# Fitting a minibinder to a Sphingobium STAS/SEC14 protein

The target, a STAS/SEC14 domain-containing protein from Sphingobium: MVEIDLLSDPDGIMAIFASGQWELVDVDLLYRNLRIELSRRRAHGRPIRILFDITEALRPSEAVAARTLWQMQRTFQPSDRVAILTNDIDQKKRLRLLLESTNVAVFSSKLPSEMWLTSDIDRPY

The starting binder, 66 residues long: MKKLTKEELIEAAKKKDSSKAFKGMDKKTAKRFYKKALKILDTDEIAYYANDELIQMARVVLAFEQ

The predicted pose of the binder on its target:
């Protein structure tokens, strides 16, 4: 199950919560809805800062993971910042290597992710 | 991996550029992050965070105190 919290004020962070087992259709539906919301925010000149909280999600299949990467590449612009929050240390290491040199960073704690999302620090870690 | 002490975390943070930590951030938000980071670094809550994330908190503390 995936939920988008579009009321993540005052820091301007859009929170997305994922839980359980993901399927390809869930990924595509999430990104379809996300692109609509991002278009609205960009139209108002708002910076895009996203916290993807996957702490309650099962590790995705390779097919689902690949589809998610494809959707991210089609959806996010270089000026966006996206943080992935996971409590799985091995997943954190794997995703950091995979997403190296991108505007997507991976954290195991909410506070450091919020600090990076709301700052101008170039390197998240 | 070995847990770093607060002193080691501060030394690691000094090697990183923190000049932009609060650029463009309103004063209330910056102070909130500073207070949260300092509390974690000064208490037993430090045990619940990974070293790389604690170094980020130390960068915020150093930037605020400059």
């Amino acid at each position: 199950m995936v939920e988008i919290d579009l009321l993540s004020d005052p820091d301007g962070i859009m929170a997305i919560f994922a839980s359980g087992q993901w399927e390809l259709v869930d990924v595509d539906l999430l990104y379809r809805n996300l692109r609509i919301e991002l278009s609205r925010r960009r139209a108002h000149g708002r910076p895009i800062r996203i916290l993807f909280d996957i702490t309650e999600a099962l590790r995705p299949s390779e097919a689902v993971a690949a589809r998610t990467l494809w959707q991210m590449q089609r959806t996010f612009q270089p000026s966006d910042r996206v943080a992935i929050l996971t409590n799985d240390i091995d997943q954190k290491k794997r995703l950091r290597l995979l997403l190296e040199s991108t505007n997507v960073a991976v954290f195991s704690s909410k506070l450091p992710s919020e600090m990076w999302l709301t700052s101008d620090i170039d390197r998240p870690y | 991996m070995k847990k770093l002490t607060k002193e080691e975390l501060i030394e690691a943070a000094k090697k990183k550029d923190s000049s932009k930590a609060f650029k463009g951030m309103d004063k209330k938000t910056a102070k909130r992050f500073y207070k949260k980071a300092l509390k974690i670094l000064d208490t037993d809550e430090i045990a619940y965070y990974a070293n790389d994330e604690l170094i980020q908190m130390a960068r915020v503390v150093l930037a605020f105190e400059q």

The target site includes helical residues K92, R96, L111, P112, E114, M115, W116 and T118, along with F107 on a strand. Loops supply D11, S108, S109, S119 to I121, and R123 to Y125.

All structures and binding outcomes here are predicted, not measured. Each design adds mutations to the best binder design so far, and they are carried forward only where stated.

## The loop around target D120

The starting binder has no reliable predicted placement, so its loop residue G24 has no assignable contacts. What does G24→N do?

Result: The modelled interaction gets stronger, and N24 is kept. It hydrogen-bonds to target D120, so an amide that glycine lacks may help locate the loop.

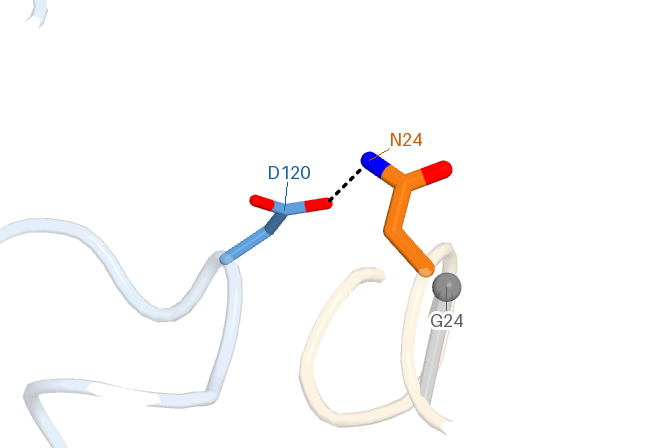
G24→N beside target D120, with the old residue gray, the new one orange and target residues blue. Only one of the repeated predictions is pictured each time, with dashes for its possible hydrogen bonds; the text counts only contacts that most of the models share.

## The helices facing target K92 to M115

Binder A37, in helix 2, grazes target M115. E53, in helix 4, forms a salt bridge with target K92, hydrogen-bonds to the backbones and side chains of S108 and S109, and rests on P112. How does A37→E with E53→D fare?

Result: The modelled interaction is much weaker, with no dependable placement. Aspartate may be too short for the polar network, or a charge near M115 may be costly.

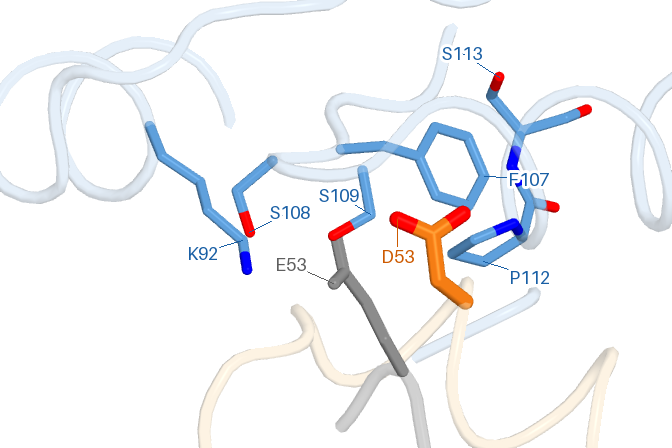
E53→D overlaid on the earlier pose, near target K92, S108, S109 and P112.

Binder Q56, also in helix 4, touches target P112 and hydrogen-bonds to its backbone. What if Q56→M accompanies E53→W at the salt bridge?

Result: Predicted binding falls sharply, and the binder's position becomes uncertain. Both mutations trade polar groups for hydrophobic ones, probably sacrificing hydrogen bonds.

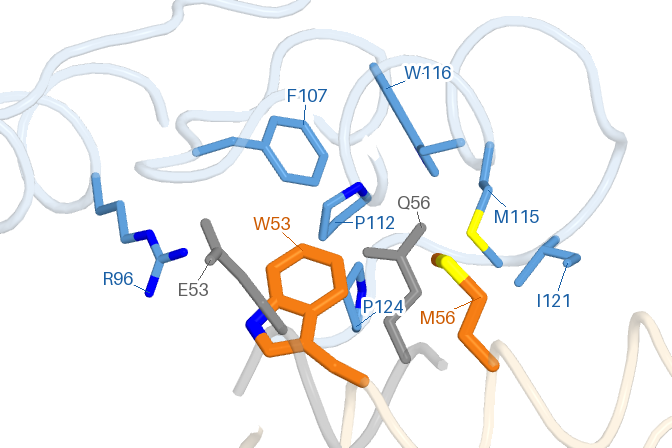
E53→W and Q56→M among target F107, P112, M115 and W116.

## The contacts from target L111 to I121

Binder loop residue A21 lies against target I121, while F33 in helix 2 covers target L111, E114 and M115. What follows from A21→Q and F33→T?

Result: The modelled interaction weakens, and no clear arrangement emerges. Threonine may cover too little of the ring's patch, though glutamine could also be responsible.

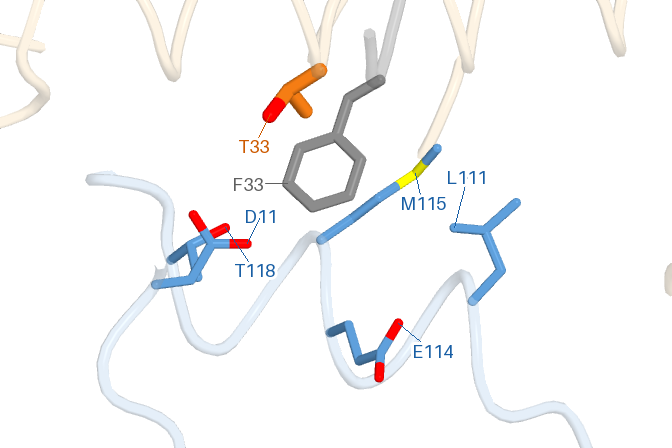
F33→T with target D11, L111, E114, M115 and T118.

Binder K20, in the loop, only brushes target D120. What happens with K20→I plus A21→L, next to target I121?

Result: The modelled interaction becomes far weaker, without a settled placement. Bulky hydrophobic residues may crowd this loop or suit its acidic neighbour poorly.

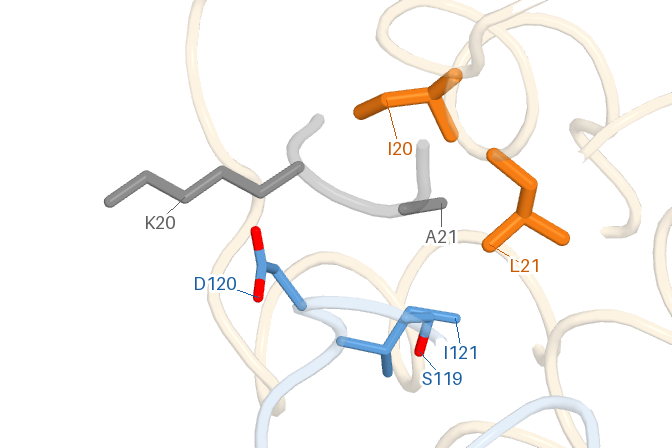
K20→I and A21→L overlaid on the earlier pose, beside target S119, D120 and I121.

## Helix 4 and its neighbours

Binder I46, in helix 3, has no consistent target contact, and V60, in helix 4, just reaches target M115. What do I46→A and V60→Y do?

Result: The modelled interaction gets much stronger, and both mutations enter the best design so far. Y60 lies against target M115, S119 and I121, hydrogen-bonding to S119 and the M115 backbone. Binder K20 gains a backbone-to-backbone hydrogen bond with target D120, and binder F33 reaches target T118. Tyrosine's reach and hydroxyl offer a plausible explanation, although its effect is not separated from that of A46.

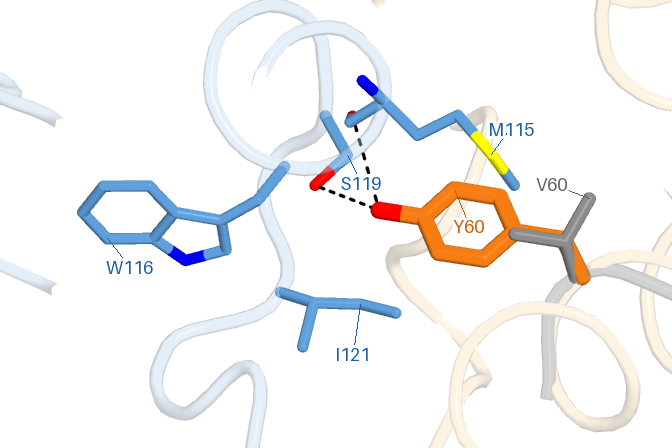
V60→Y with target M115, W116, S119 and I121.

Binder E53 pairs with target K92, and Y60 now bonds to target M115 and S119. How does E53→R with Y60→L compare?

Result: Modelled binding is far weaker, and the binder cannot be placed reliably. Arginine probably repels K92, while leucine lacks tyrosine's hydroxyl.

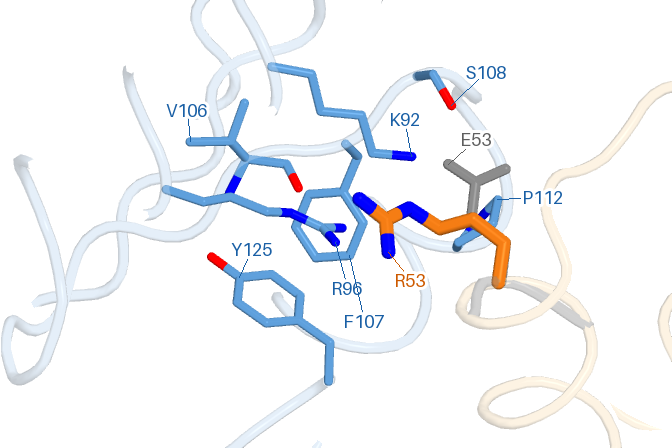
E53→R overlaid on the earlier pose, near target K92, R96, S108 and P112.

## The binder loop beside target D120

Binder K20 leans on target D120 and shares a backbone hydrogen bond with it. What does K20→R do?

Result: The modelled interaction gets weaker. R20 still touches D120, but the backbone bond disappears. So do binder Y49's contact with target P112 and binder E53's salt bridge, suggesting that even a mutation that preserves charge can shift the whole binder.

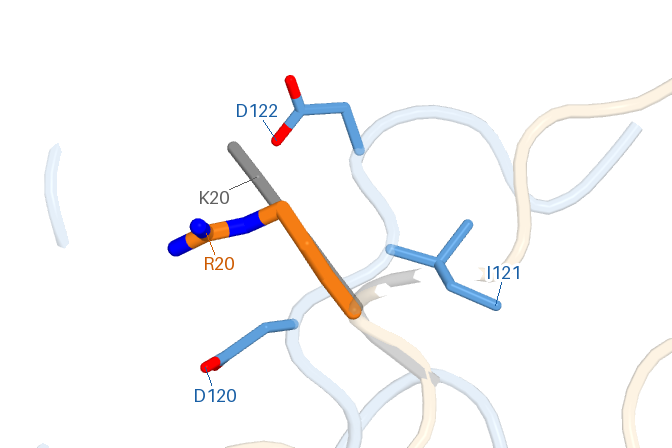
K20→R beside target D120, I121 and D122.

What about K20→Y with A21→P, at the positions touching target D120 and I121?

Result: Predicted binding declines. Y20 scarcely meets target D120, although binder P21, K23 and N24 gain backbone hydrogen bonds to it, and P21 keeps the I121 contact. Binder Y49, E53 and M57 lose packing against target P112, S109 and M115, respectively. The loop's gains may come at the expense of fit elsewhere.

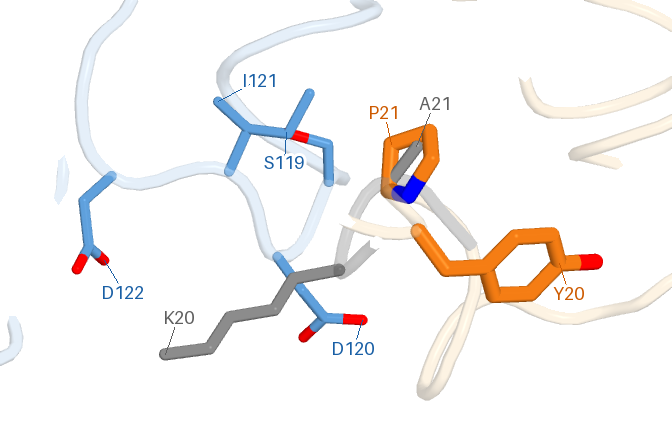
K20→Y and A21→P beside target S119 to D122.

## The target loops on either side of M115

Binder E53 bonds to target K92, S108 and S109, while Y60 spans target M115, S119 and I121. What comes of E53→I with Y60→Q?

Result: A much weaker modelled interaction follows, with no trustworthy pose. Losing the carboxylate, the aromatic ring or both could account for it.

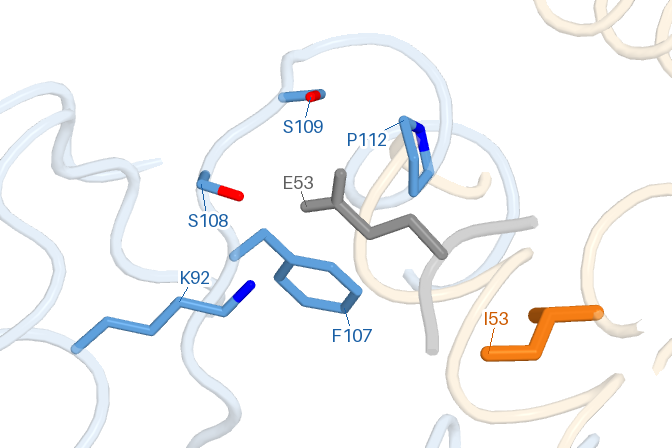
E53→I overlaid on the earlier pose, near target K92, S108, S109 and P112.

Binder loop residues S18 and K23 make only glancing contact with target I121 and D120, respectively. How do S18→L and K23→S fare?

Result: The modelled interaction weakens greatly, and the placement is unresolved. Such faint contacts do not explain the size of the loss.

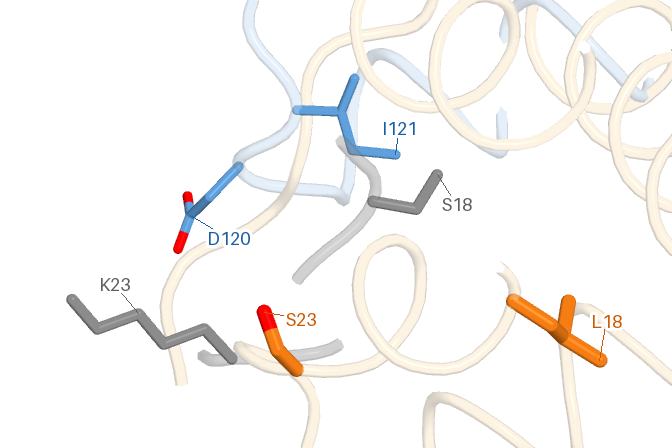
S18→L and K23→S overlaid on the earlier pose, beside target D120 and I121.

Binder R59, in helix 4, touches target I121 and hydrogen-bonds to the R123 backbone. What if R59→Y joins K20→Y, beside target D120?

Result: Predicted binding is much weaker. Y59 keeps the I121 contact but loses the hydrogen bond, and Y20 only skims D120. Binder N24 gains packing and a backbone bond with D120, while binder Y49 leaves target P112. The lost bond to R123 may matter, but K20→Y could contribute too.

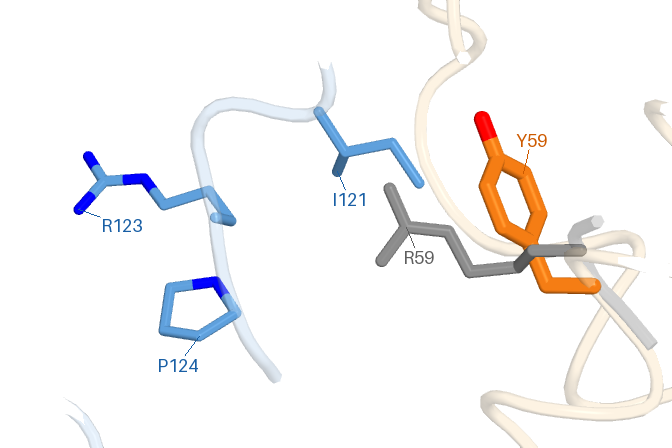
R59→Y with target I121, R123 and P124.

## The hydrophobic surface around target P112

Binder M57, in helix 4, sits against target P112 and M115. What is the effect of M57→H?

Result: The modelled interaction gets far weaker, leaving no convincing placement. A rigid, polar ring is probably a poor substitute for flexible methionine on this nonpolar surface.

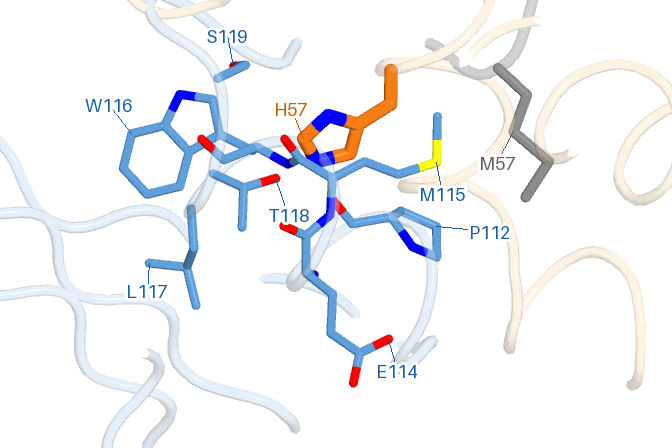
M57→H overlaid on the earlier pose, near target P112, M115 and W116.

Binder Q56 touches target P112 and bonds to its backbone, whereas A58 in the same helix makes no lasting target contact. What do Q56→F and A58→Y do?

Result: The modelled interaction strengthens, making this the best design so far. F56 nestles among target P112, M115, W116, I121 and P124, while Y58 finds no regular partner. Backbone bonds from binder A21, K23 and N24 to target D120 replace K20's contacts and N24's earlier hydrogen bond. Broad hydrophobic packing plausibly outweighs glutamine's lost bond, though neither mutation is tested alone.

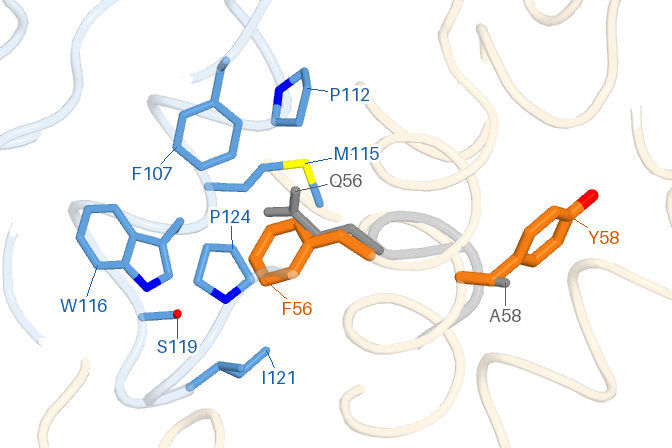
Q56→F and A58→Y with target P112, M115, W116, I121 and P124.

Binder K36, in helix 2, lies along target L111. How does K36→L compare?

Result: The modelled interaction is essentially unchanged, and K36 stays. Leucine also touches L111, and binder Y60 regains contact with target I121. Lysine's hydrocarbon stem may already supply the packing needed here.

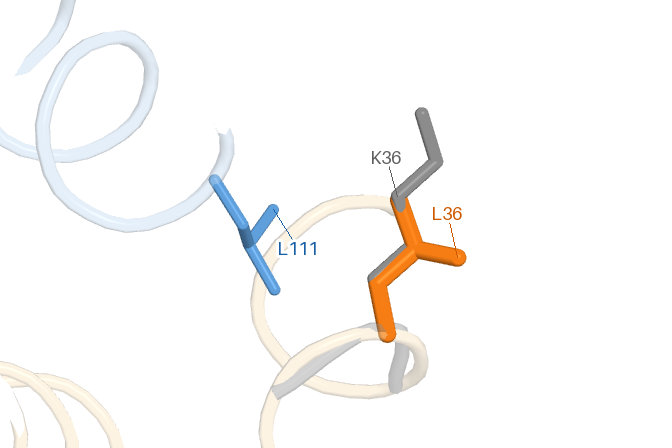
K36→L beside target L111.

## The polar contacts of helix 4

Binder R59 hydrogen-bonds to the backbone of target R123. What happens with R59→I?

Result: Modelled binding drops steeply, and the pose becomes unreliable. Isoleucine cannot make this bond and tyrosine does not keep it, suggesting that arginine's long reach and donor groups matter.

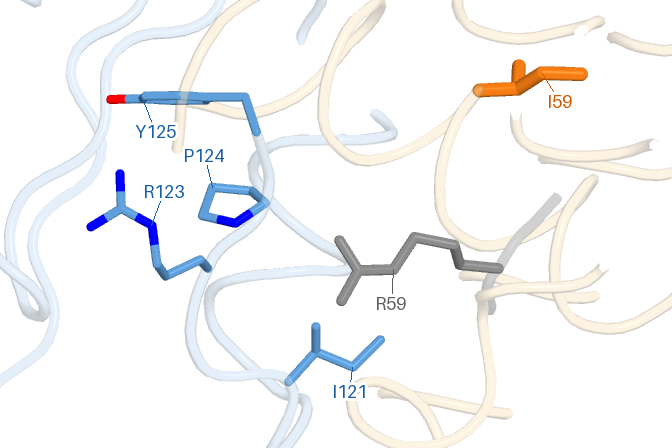
R59→I overlaid on the earlier pose, near target I121, R123, P124 and Y125.

Binder E53 retains its bonds to target K92, S108 and S109, and now also touches F107. What does E53→K do alone?

Result: The modelled interaction is much weaker, with no well-defined placement. Reversing the charge likely turns attraction to K92 into repulsion and disrupts the serine bonds.

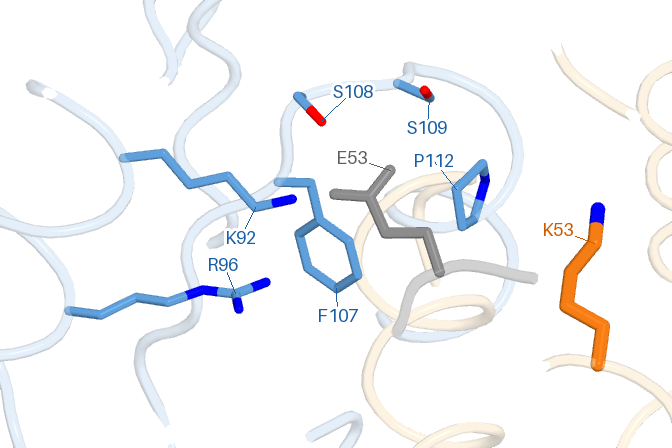
E53→K overlaid on the earlier pose, near target K92, R96, S108 and S109.

How does the uncharged E53→M fare among the same partners?

Result: Predicted binding is again far weaker, and the position uncertain. Repulsion alone therefore seems insufficient to explain the losses here, and the carboxylate itself appears to be needed.

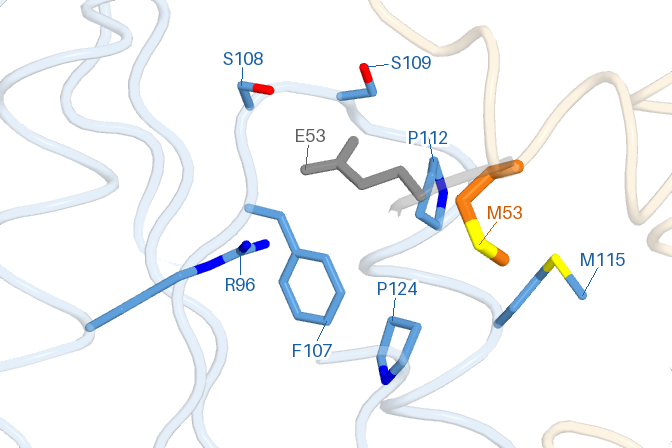
E53→M with target F107, S108, S109 and P112.

## The face of helix 2

Binder F33 covers target D11, L111, E114, M115 and T118, and binder A37 rests on M115. What follows from F33→H with A37→N?

Result: The modelled interaction gets weaker. H33 hydrogen-bonds to T118 but leaves D11 and L111, while N37 still touches M115. Binder T29 gains a bond to target D11, but binder Y49 and Y60 lose packing against target P112 and S119, respectively. The new polar bonds apparently do not repay the lost packing.

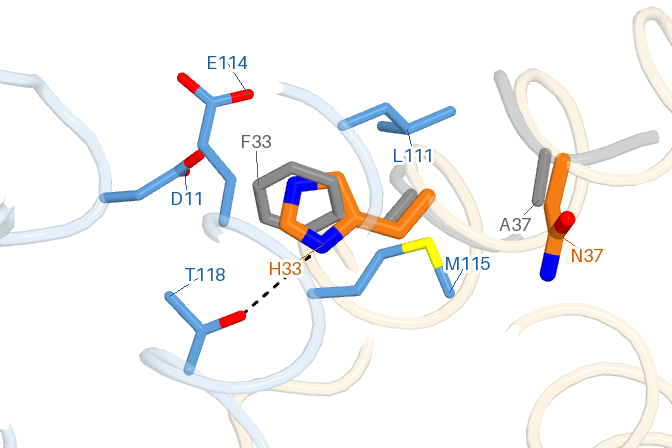
F33→H and A37→N with target D11, L111, E114, M115 and T118.

## The whole interface

The best design overall carries G24→N, I46→A, Q56→F, A58→Y and V60→Y. It has a confidently predicted interface and a much stronger modelled interaction than the start.

Its sequence: MKKLTKEELIEAAKKKDSSKAFKNMDKKTAKRFYKKALKILDTDEAAYYANDELIFMYRYVLAFEQ

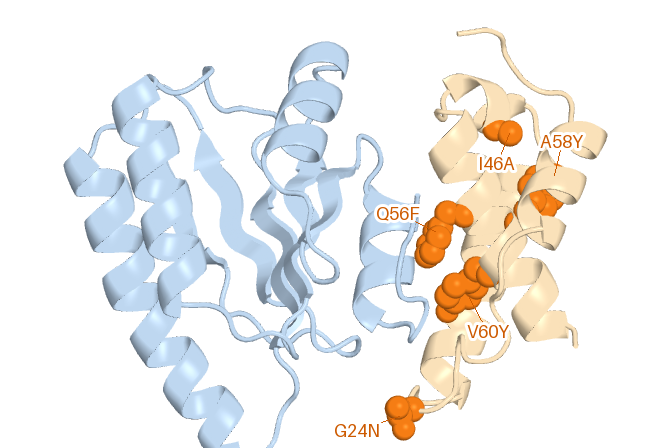
The final complex, with the target pale blue, the binder pale orange and side chains that differ from the start as orange spheres.

The predictions favor a binder helix with a hydrophobic centre and well-placed polar groups. Binder F56, flexible M57 and Y60 cover the target surface around P112 and M115, though the evidence for both rings comes from paired mutations. Glutamate at binder position 53 engages target K92, S108 and S109, with binder D52 adding salt bridges to target K92 and R96. Arginine at 59 reaches the target R123 backbone.

Alongside that helix, the predictions favor aromatic F33, small A21 and A37, and an N24-containing loop whose backbone bonds to target D120. Binder position 36 accepts lysine or leucine. They argue against replacing E53 or R59, putting polar side chains at 33 or 57, or remodelling the loop at 18 to 23, even when a substitution adds hydrogen bonds.